Following a nanobody against a bacterial cation transporter, one mutant at a time

The target here is a cation transporter from Gammaproteobacteria, and the stretch used may be only one domain of the full protein. The binder is a nanobody, a single antibody domain that meets its target mostly through three loops, CDR1, CDR2 and CDR3. All structures and binding outcomes below are computed, not measured, so whether any of these designs really binds is unknown. Residues are numbered sequentially along each chain as shown, not by an antibody scheme.

Target sequence: MNEINLEQVRAAMFTDPGVKAVDDLRLVPAKEHGRAIAATITVAAPSVDLDLVHAVTARVLADQFGIDQVMLCFNDPGPVPPPPTAAPLKKL

Starting nanobody: QVQLVETGGGLVQPGGSLRLSCTASGFTFGDNFTTWYRQAPGKQRELVAVINNNGNKTNYTDSVRGRFTISRDNTKNMVYLQMNSLKPEDTAVYYCNVFGSKSWGQGTQVTVSS

In its predicted pose, the starting design lays CDR2 across an acidic stretch of the target. K57 forms salt bridges with the target's D49 and D51 and also rests against L52. Beside it, N59 contacts V48, D49 and L52, and its side chain hydrogen-bonds to the backbone of D49. V50 sits on P17. From CDR1, F33 reaches A55, and from CDR3, F99 lies against R59 and V60. A framework residue, R65, touches A45. This design is the first baseline, and each mutant is compared with the best design so far.

The first mutant carries K57N, in CDR2. The lysine it replaces holds the salt bridges to D49 and D51. Predicted verdict: an impaired binder, so the baseline stays as it is. The model gives no reliable placement for N57, but asparagine has no positive charge to offer two aspartates, which is the likely reason for the drop.

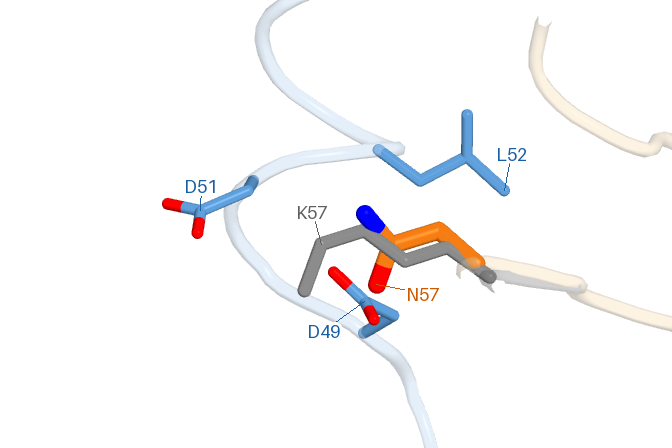
Close-up of K57N laid onto the earlier design's pose, with the old side chain in gray, the new one in orange and the target's D49, D51 and L52 in blue. In every panel, a dashed line is a polar contact in that particular model; the text goes by what most predictions agree on, which may be fewer bonds.

Next comes T58L, one position along. T58 sits at the edge of the contact, only grazing the target's D49 and L52. Computed against the baseline, T58L is negative for binding, and it is not kept. Where L58 settles is unclear in the model. The old contacts are so slight that they don't explain the loss.

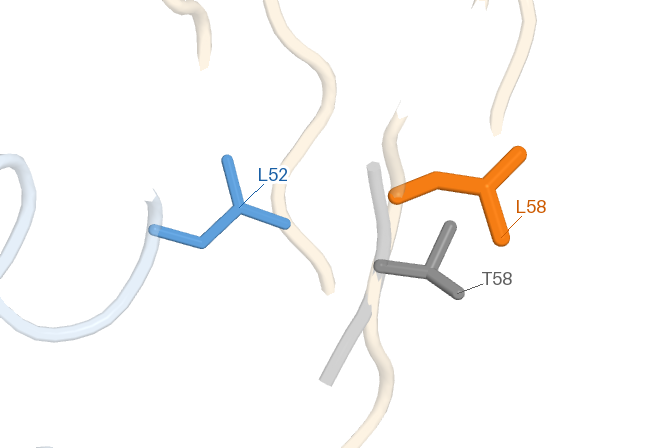
Close-up of T58L, with the target's L52 drawn.

A triple mutant follows: F33L + N52D + F99Y. In the baseline, F33 contacts the target's A55, N52 makes only a marginal contact with L52, and F99 rests on R59 and V60. The predicted effect of the three together on binding is negative, and the baseline is unchanged. None of the new side chains is placed with confidence. One possible factor is N52D, which adds a negative charge to a loop facing acidic residues, but the trio can't be untangled.

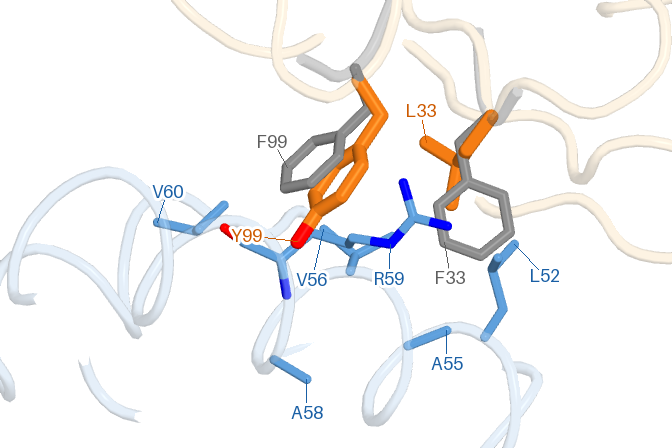
Close-up of F99Y and F33L laid onto the earlier design's pose, with the target's L52, A55, V56, A58, R59 and V60 drawn.

Now N53K, at a CDR2 position whose asparagine has no steady contact with the target. According to the prediction, this mutant binds better than the baseline, and N53K is carried forward. K53 makes no steady contact either. The one gain listed is elsewhere, where F33 now also meets the target's L52. A positive charge may suit an acidic target surface from a distance, but the contacts don't show this.

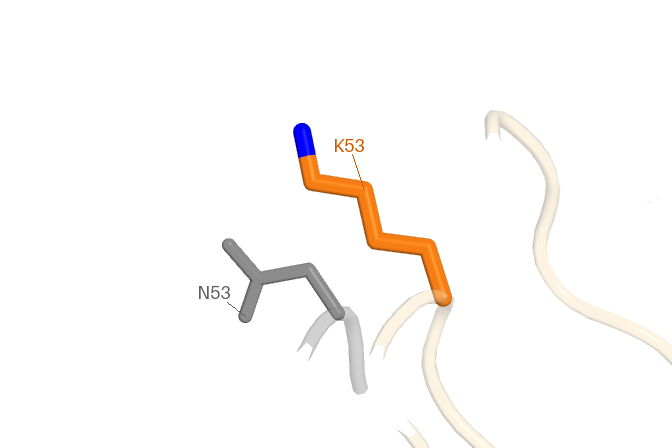
Close-up of N53K, where no target residue is close enough to be drawn.

On this new baseline, F99R changes the CDR3 phenylalanine, which now lies against the target's T15, V56 and V60. Predicted binding after F99R is much weaker, so the phenylalanine stays. The arginine has no dependable position in the model. A likely reason is that a charged side chain is a poor stand-in for an aromatic one beside two valines, at least in this pose.

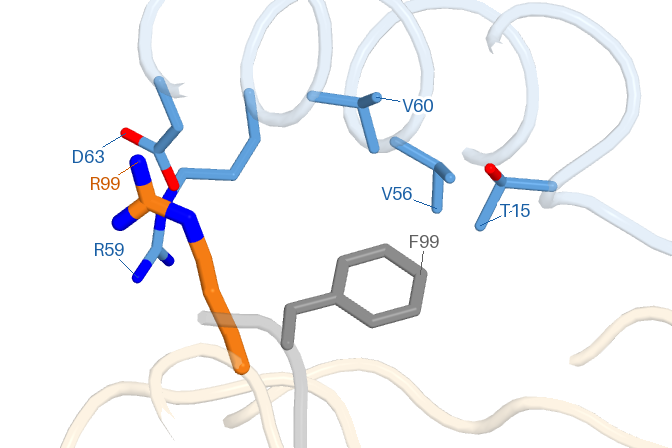
Close-up of F99R laid onto the earlier design's pose, with the target's T15, V56, R59, V60 and D63 drawn.

K57V returns to the lysine that pairs with D49 and D51 and leans on L52. What K57V does to predicted binding is weaken it by a wide margin, and the baseline keeps its lysine. The model can't settle V57 in place. Valine could still suit a leucine, but it has no charge for the two aspartates, and that again is the probable cause.

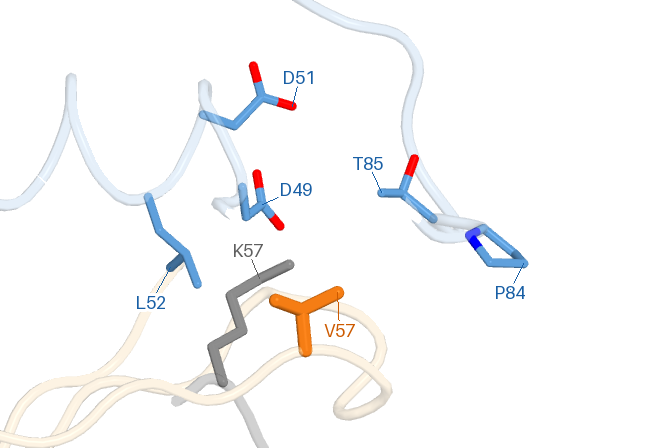
Close-up of K57V, with the target's D49, D51, L52, P84 and T85 drawn.

N59W tests the neighboring anchor. In the current baseline, N59 touches the target's D16, V48, D49 and L52, and its side chain hydrogen-bonds both to D16 and to the backbone of D49. Predicted verdict: a badly impaired binder, and N59 remains. No trustworthy pose emerges for W59. Tryptophan is far larger than asparagine, so it may simply not fit the space that this pose allows.

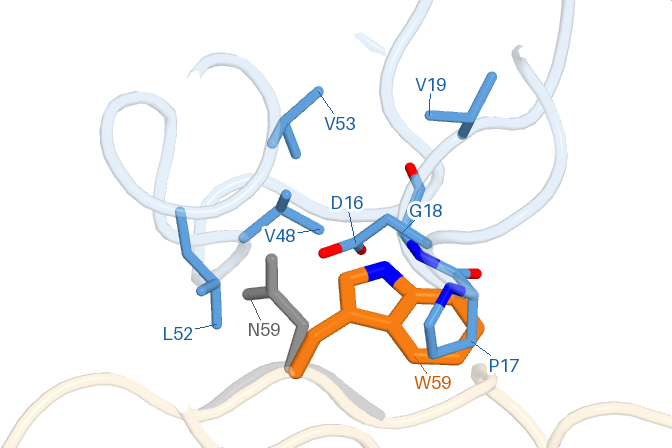
Close-up of N59W laid onto the earlier design's pose, with the target's D16, P17, G18, V19, V48, L52 and V53 drawn.

The next mutant combines F33I + K57N + N59I. It alters the phenylalanine that contacts L52, A55, V56 and R59, the lysine that pairs with D49 and D51, and the asparagine bonded to D16 and the D49 backbone. Computed against the baseline, the set is strongly negative for binding and is dropped. All three new residues lack a confident placement. The set gives up both a charge and a hydrogen-bonding side chain, a plausible source of the loss, though the individual shares are unknown.

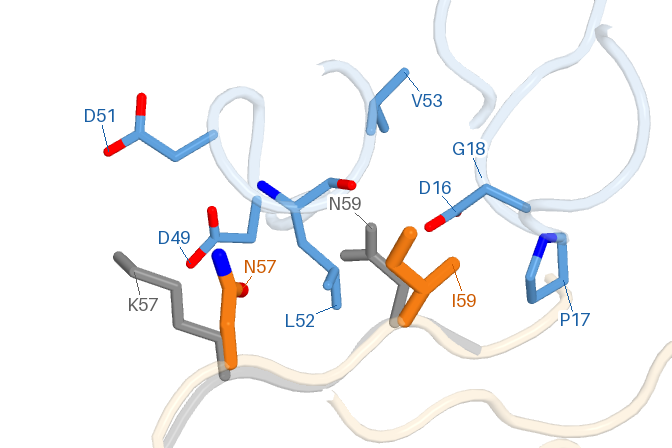
Close-up of N59I and K57N laid onto the earlier design's pose, with the target's D16, P17, G18, D49, D51, L52 and V53 drawn.

F33D + V50L + N59W is another triple. F33 and N59 have the contacts just described, while V50 sits on the target's P17. The predicted effect on binding is neutral, about level with the baseline, which stays in place. The pose itself is different, though. D33 makes only faint contact with A55 and R59, L50 moves onto A55 and V56, and W59 reaches T15, D16, L52 and V56 with a hydrogen bond to D16. The new hydrophobic contacts may offset what is lost, and the tryptophan is accommodated here only in a changed arrangement.

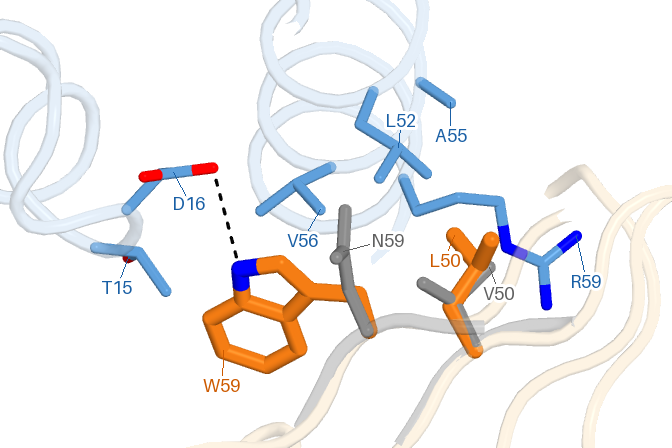
Close-up of N59W and V50L, with the old binder laid onto the new pose and the target's T15, D16, L52, A55, V56 and R59 drawn.

F33V + K57R + N59M changes the same CDR1 phenylalanine and the two CDR2 anchors, K57 and N59. According to the prediction, this mutant binds far worse than the baseline, which is retained. The model commits to no position for V33, R57 or M59. Arginine keeps the positive charge at 57, so the loss may lie more with the aromatic ring at 33 or the polar side chain at 59, but this mutant can't separate them.

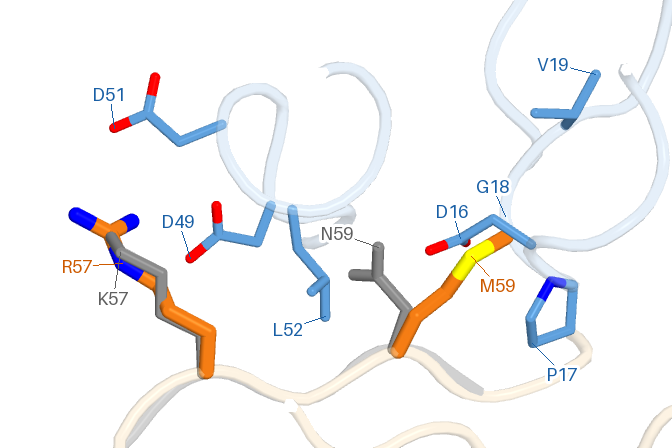
Close-up of N59M and K57R laid onto the earlier design's pose, with the target's D16, P17, G18, V19, D49, D51 and L52 drawn.

With V50L + N59R + F99W, the changes fall on V50, which touches P17, on N59 with its bonds to D16 and the D49 backbone, and on F99, which lies against T15, V56 and V60. Predicted binding after the three substitutions is much weaker, and none is adopted. The new side chains are not reliably placed. The contacts alone don't say which change matters most.

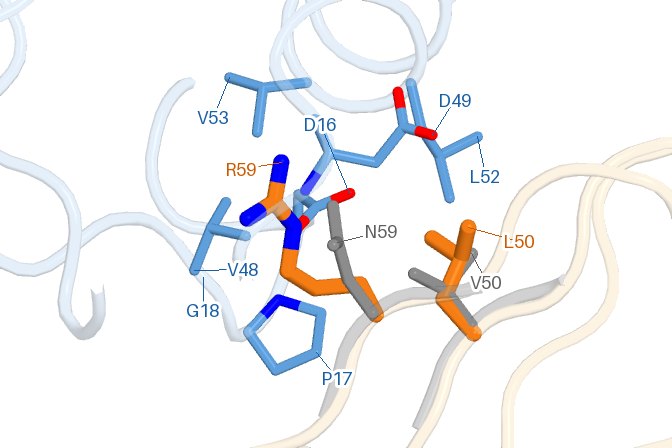
Close-up of N59R and V50L laid onto the earlier design's pose, with the target's D16, P17, G18, V48, D49, L52 and V53 drawn.

N32K moves to CDR1, where N32 hydrogen-bonds to the target's R59. What it does to predicted binding is weaken it severely, so the asparagine is kept. K32 has no settled pose. The simplest inference is charge: lysine brings a second positive group toward an arginine.

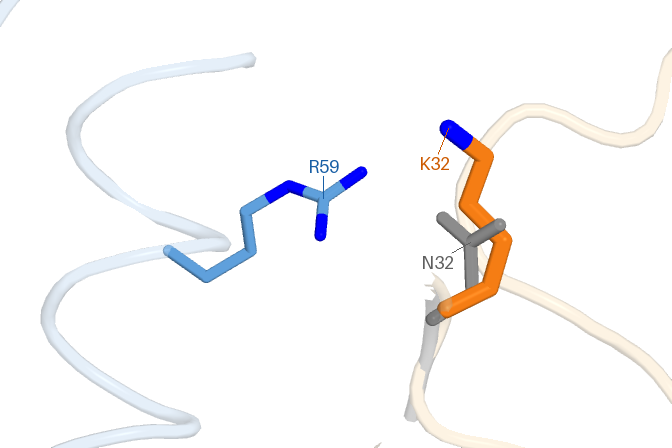
Close-up of N32K laid onto the earlier design's pose, with the target's R59 drawn.

N32W puts a large aromatic side chain at the same place, again replacing the residue bonded to R59. Predicted verdict: a severely impaired binder, with the baseline unchanged. W32 can't be placed with confidence. Since tryptophan carries no charge, repulsion can't be the cause here. Its bulk, in place of a small polar side chain, is the likelier problem.

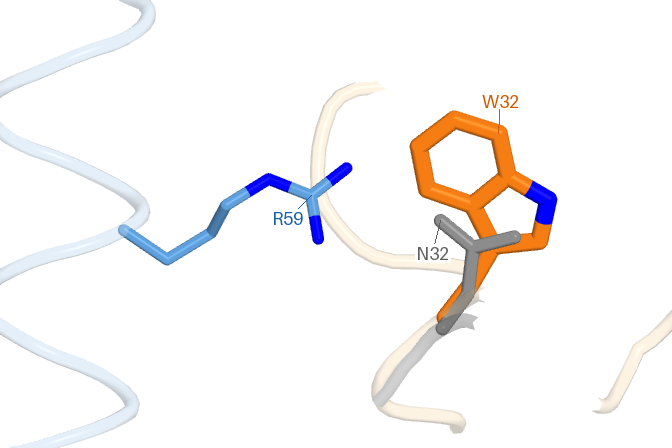
Close-up of N32W laid onto the earlier design's pose, with the target's R59 drawn.

K57E + N59S + F99R changes both CDR2 anchors and the CDR3 phenylalanine at once. K57 pairs with D49 and D51, N59 bonds to D16 and the D49 backbone, and F99 covers T15, V56 and V60. Computed against the baseline, the combination is strongly negative for binding, and it goes no further. No new side chain has a firm position. Glutamate would set a negative charge against two aspartates, probably part of the trouble, though the mutant doesn't isolate it.

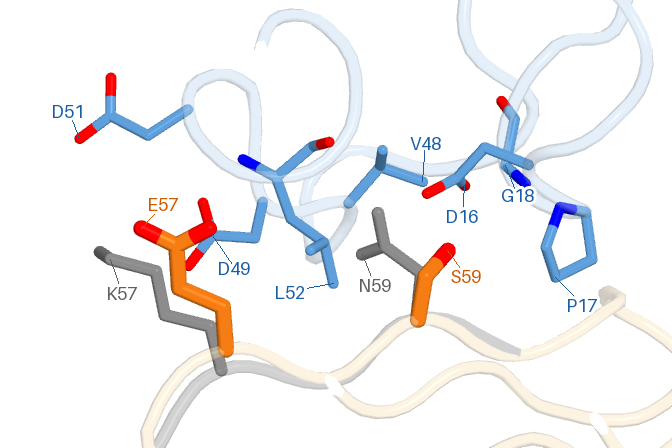
Close-up of N59S and K57E laid onto the earlier design's pose, with the target's D16, P17, G18, V48, D49, D51 and L52 drawn.

G30S is a small change in CDR1, at a glycine with no steady target contact. The predicted effect on binding is positive, and G30S joins N53K in the baseline. S30 doesn't make steady contact either, but its neighbors shift. F33 gains T15 and V60 while losing L52 and A55, and F99 gains D63 while losing T15. The serine may work indirectly by adjusting the loop, but the contacts don't prove it.

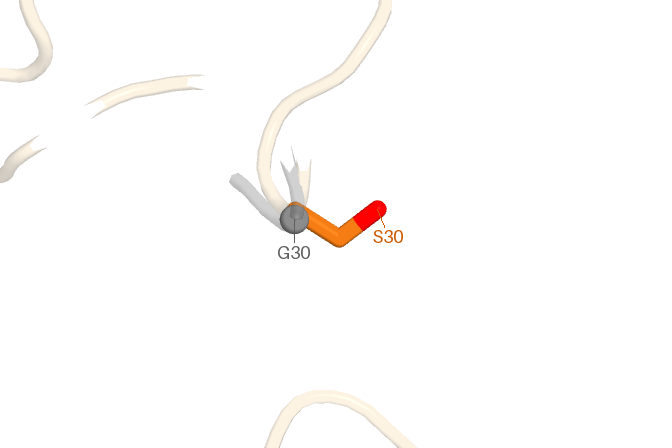
Close-up of G30S, with the old binder laid onto the new pose and no target residue close enough to be drawn.

F33A trims the CDR1 phenylalanine, which now touches the target's T15, V56, R59 and V60. According to the prediction, this mutant binds far worse than the baseline, which keeps F33. The model offers no dependable pose for A33. Alanine is too small to cover the surface that a phenylalanine covers, and that lost contact is the likely explanation.

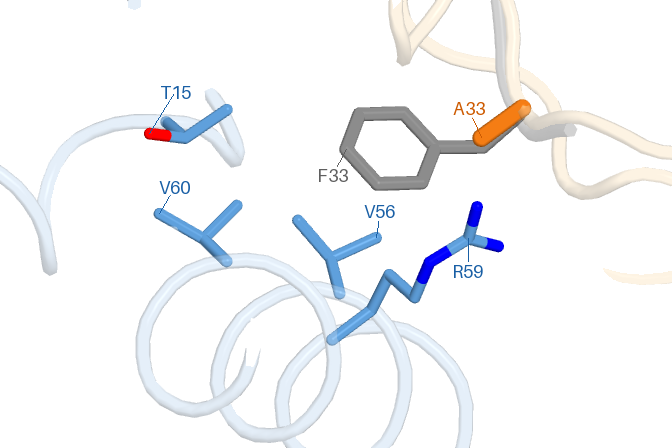
Close-up of F33A laid onto the earlier design's pose, with the target's T15, V56, R59 and V60 drawn.

T34M + T58M + F99R combines a CDR1 position without steady contact, a CDR2 position that just grazes D49 and L52, and the CDR3 phenylalanine, now against R59, V60 and D63. Predicted binding after these substitutions is stronger, and all three enter the baseline. M34 still has no steady contact, and M58 grazes the same two residues as before. R99 lies along R59, an unfavorable pairing of like charges, but also forms a salt bridge with D63. That bridge may help, although the gain belongs to the trio as a whole.

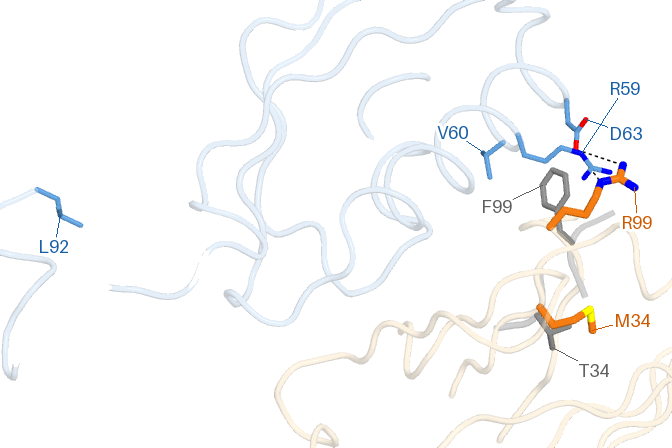
Close-up of F99R and T34M, with the target's R59, V60, D63 and L92 drawn.

D31W + F33I + N59I alters two CDR1 residues and one in CDR2. D31 hydrogen-bonds to R59 through its own backbone, F33 covers T15, V56, R59 and V60, and N59 holds D16 and the D49 backbone. What the trio does to predicted binding is weaken it drastically, so the baseline stands. None of the three new residues is confidently placed. Isoleucine can't make the side-chain hydrogen bonds of N59, a likely contributor, but the shares remain unresolved.

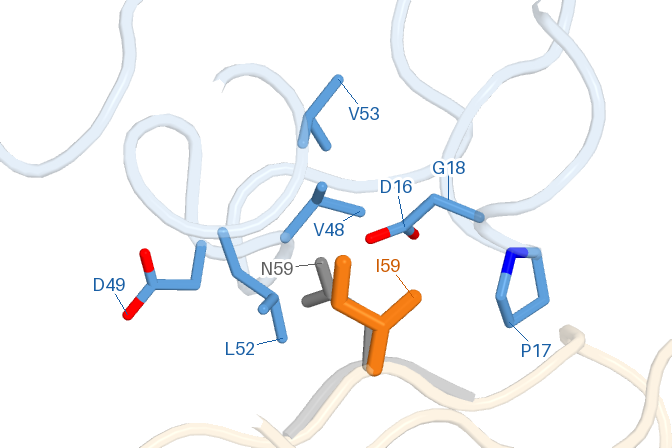
Close-up of N59I laid onto the earlier design's pose, with the target's D16, P17, G18, V48, D49, L52 and V53 drawn.

The best design overall is therefore the starting nanobody with G30S, T34M, N53K, T58M and F99R. It is predicted to bind far better than the start, with moderate confidence in its modelled interface.

Best design: QVQLVETGGGLVQPGGSLRLSCTASGFTFSDNFMTWYRQAPGKQRELVAVINKNGNKMNYTDSVRGRFTISRDNTKNMVYLQMNSLKPEDTAVYYCNVRGSKSWGQGTQVTVSS

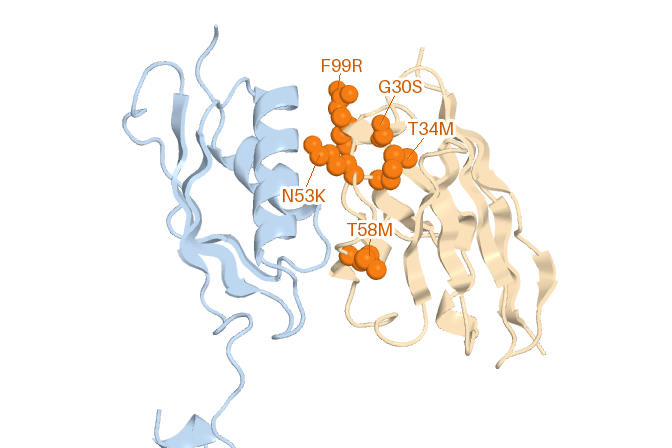
The whole final complex, with the target in pale blue, the binder in pale orange and the side chains that differ from the start as orange spheres.

What does this target want from a binder? The predictions favor a positive charge at position 57, facing the target's D49 and D51. Asparagine and valine both lose there on their own. Glutamate and arginine fail only alongside other changes, so arginine remains an open question.

At 59, the predictions favor asparagine, a compact polar side chain that bonds to D16 and the D49 backbone. Tryptophan alone is much worse, and it breaks even only in a triple mutant with a different pose. Other replacements there lose too, but always in company.

At 33, they favor phenylalanine, whose ring covers T15, V56, R59 and V60. Alanine alone is a large loss, while the other replacements are tested only in groups. At 32, asparagine suits R59, and both a charged lysine and a bulky tryptophan are best avoided.

Position 99 depends on context. Arginine alone is much worse in an earlier baseline, yet it belongs to the trio that improves a later one, where it pairs with D63. Position 58 is similarly particular: leucine alone loses, while methionine is accepted within that same trio. Finally, N53K and G30S each improve the prediction without steady contact of their own, so residues just outside the interface are worth testing too.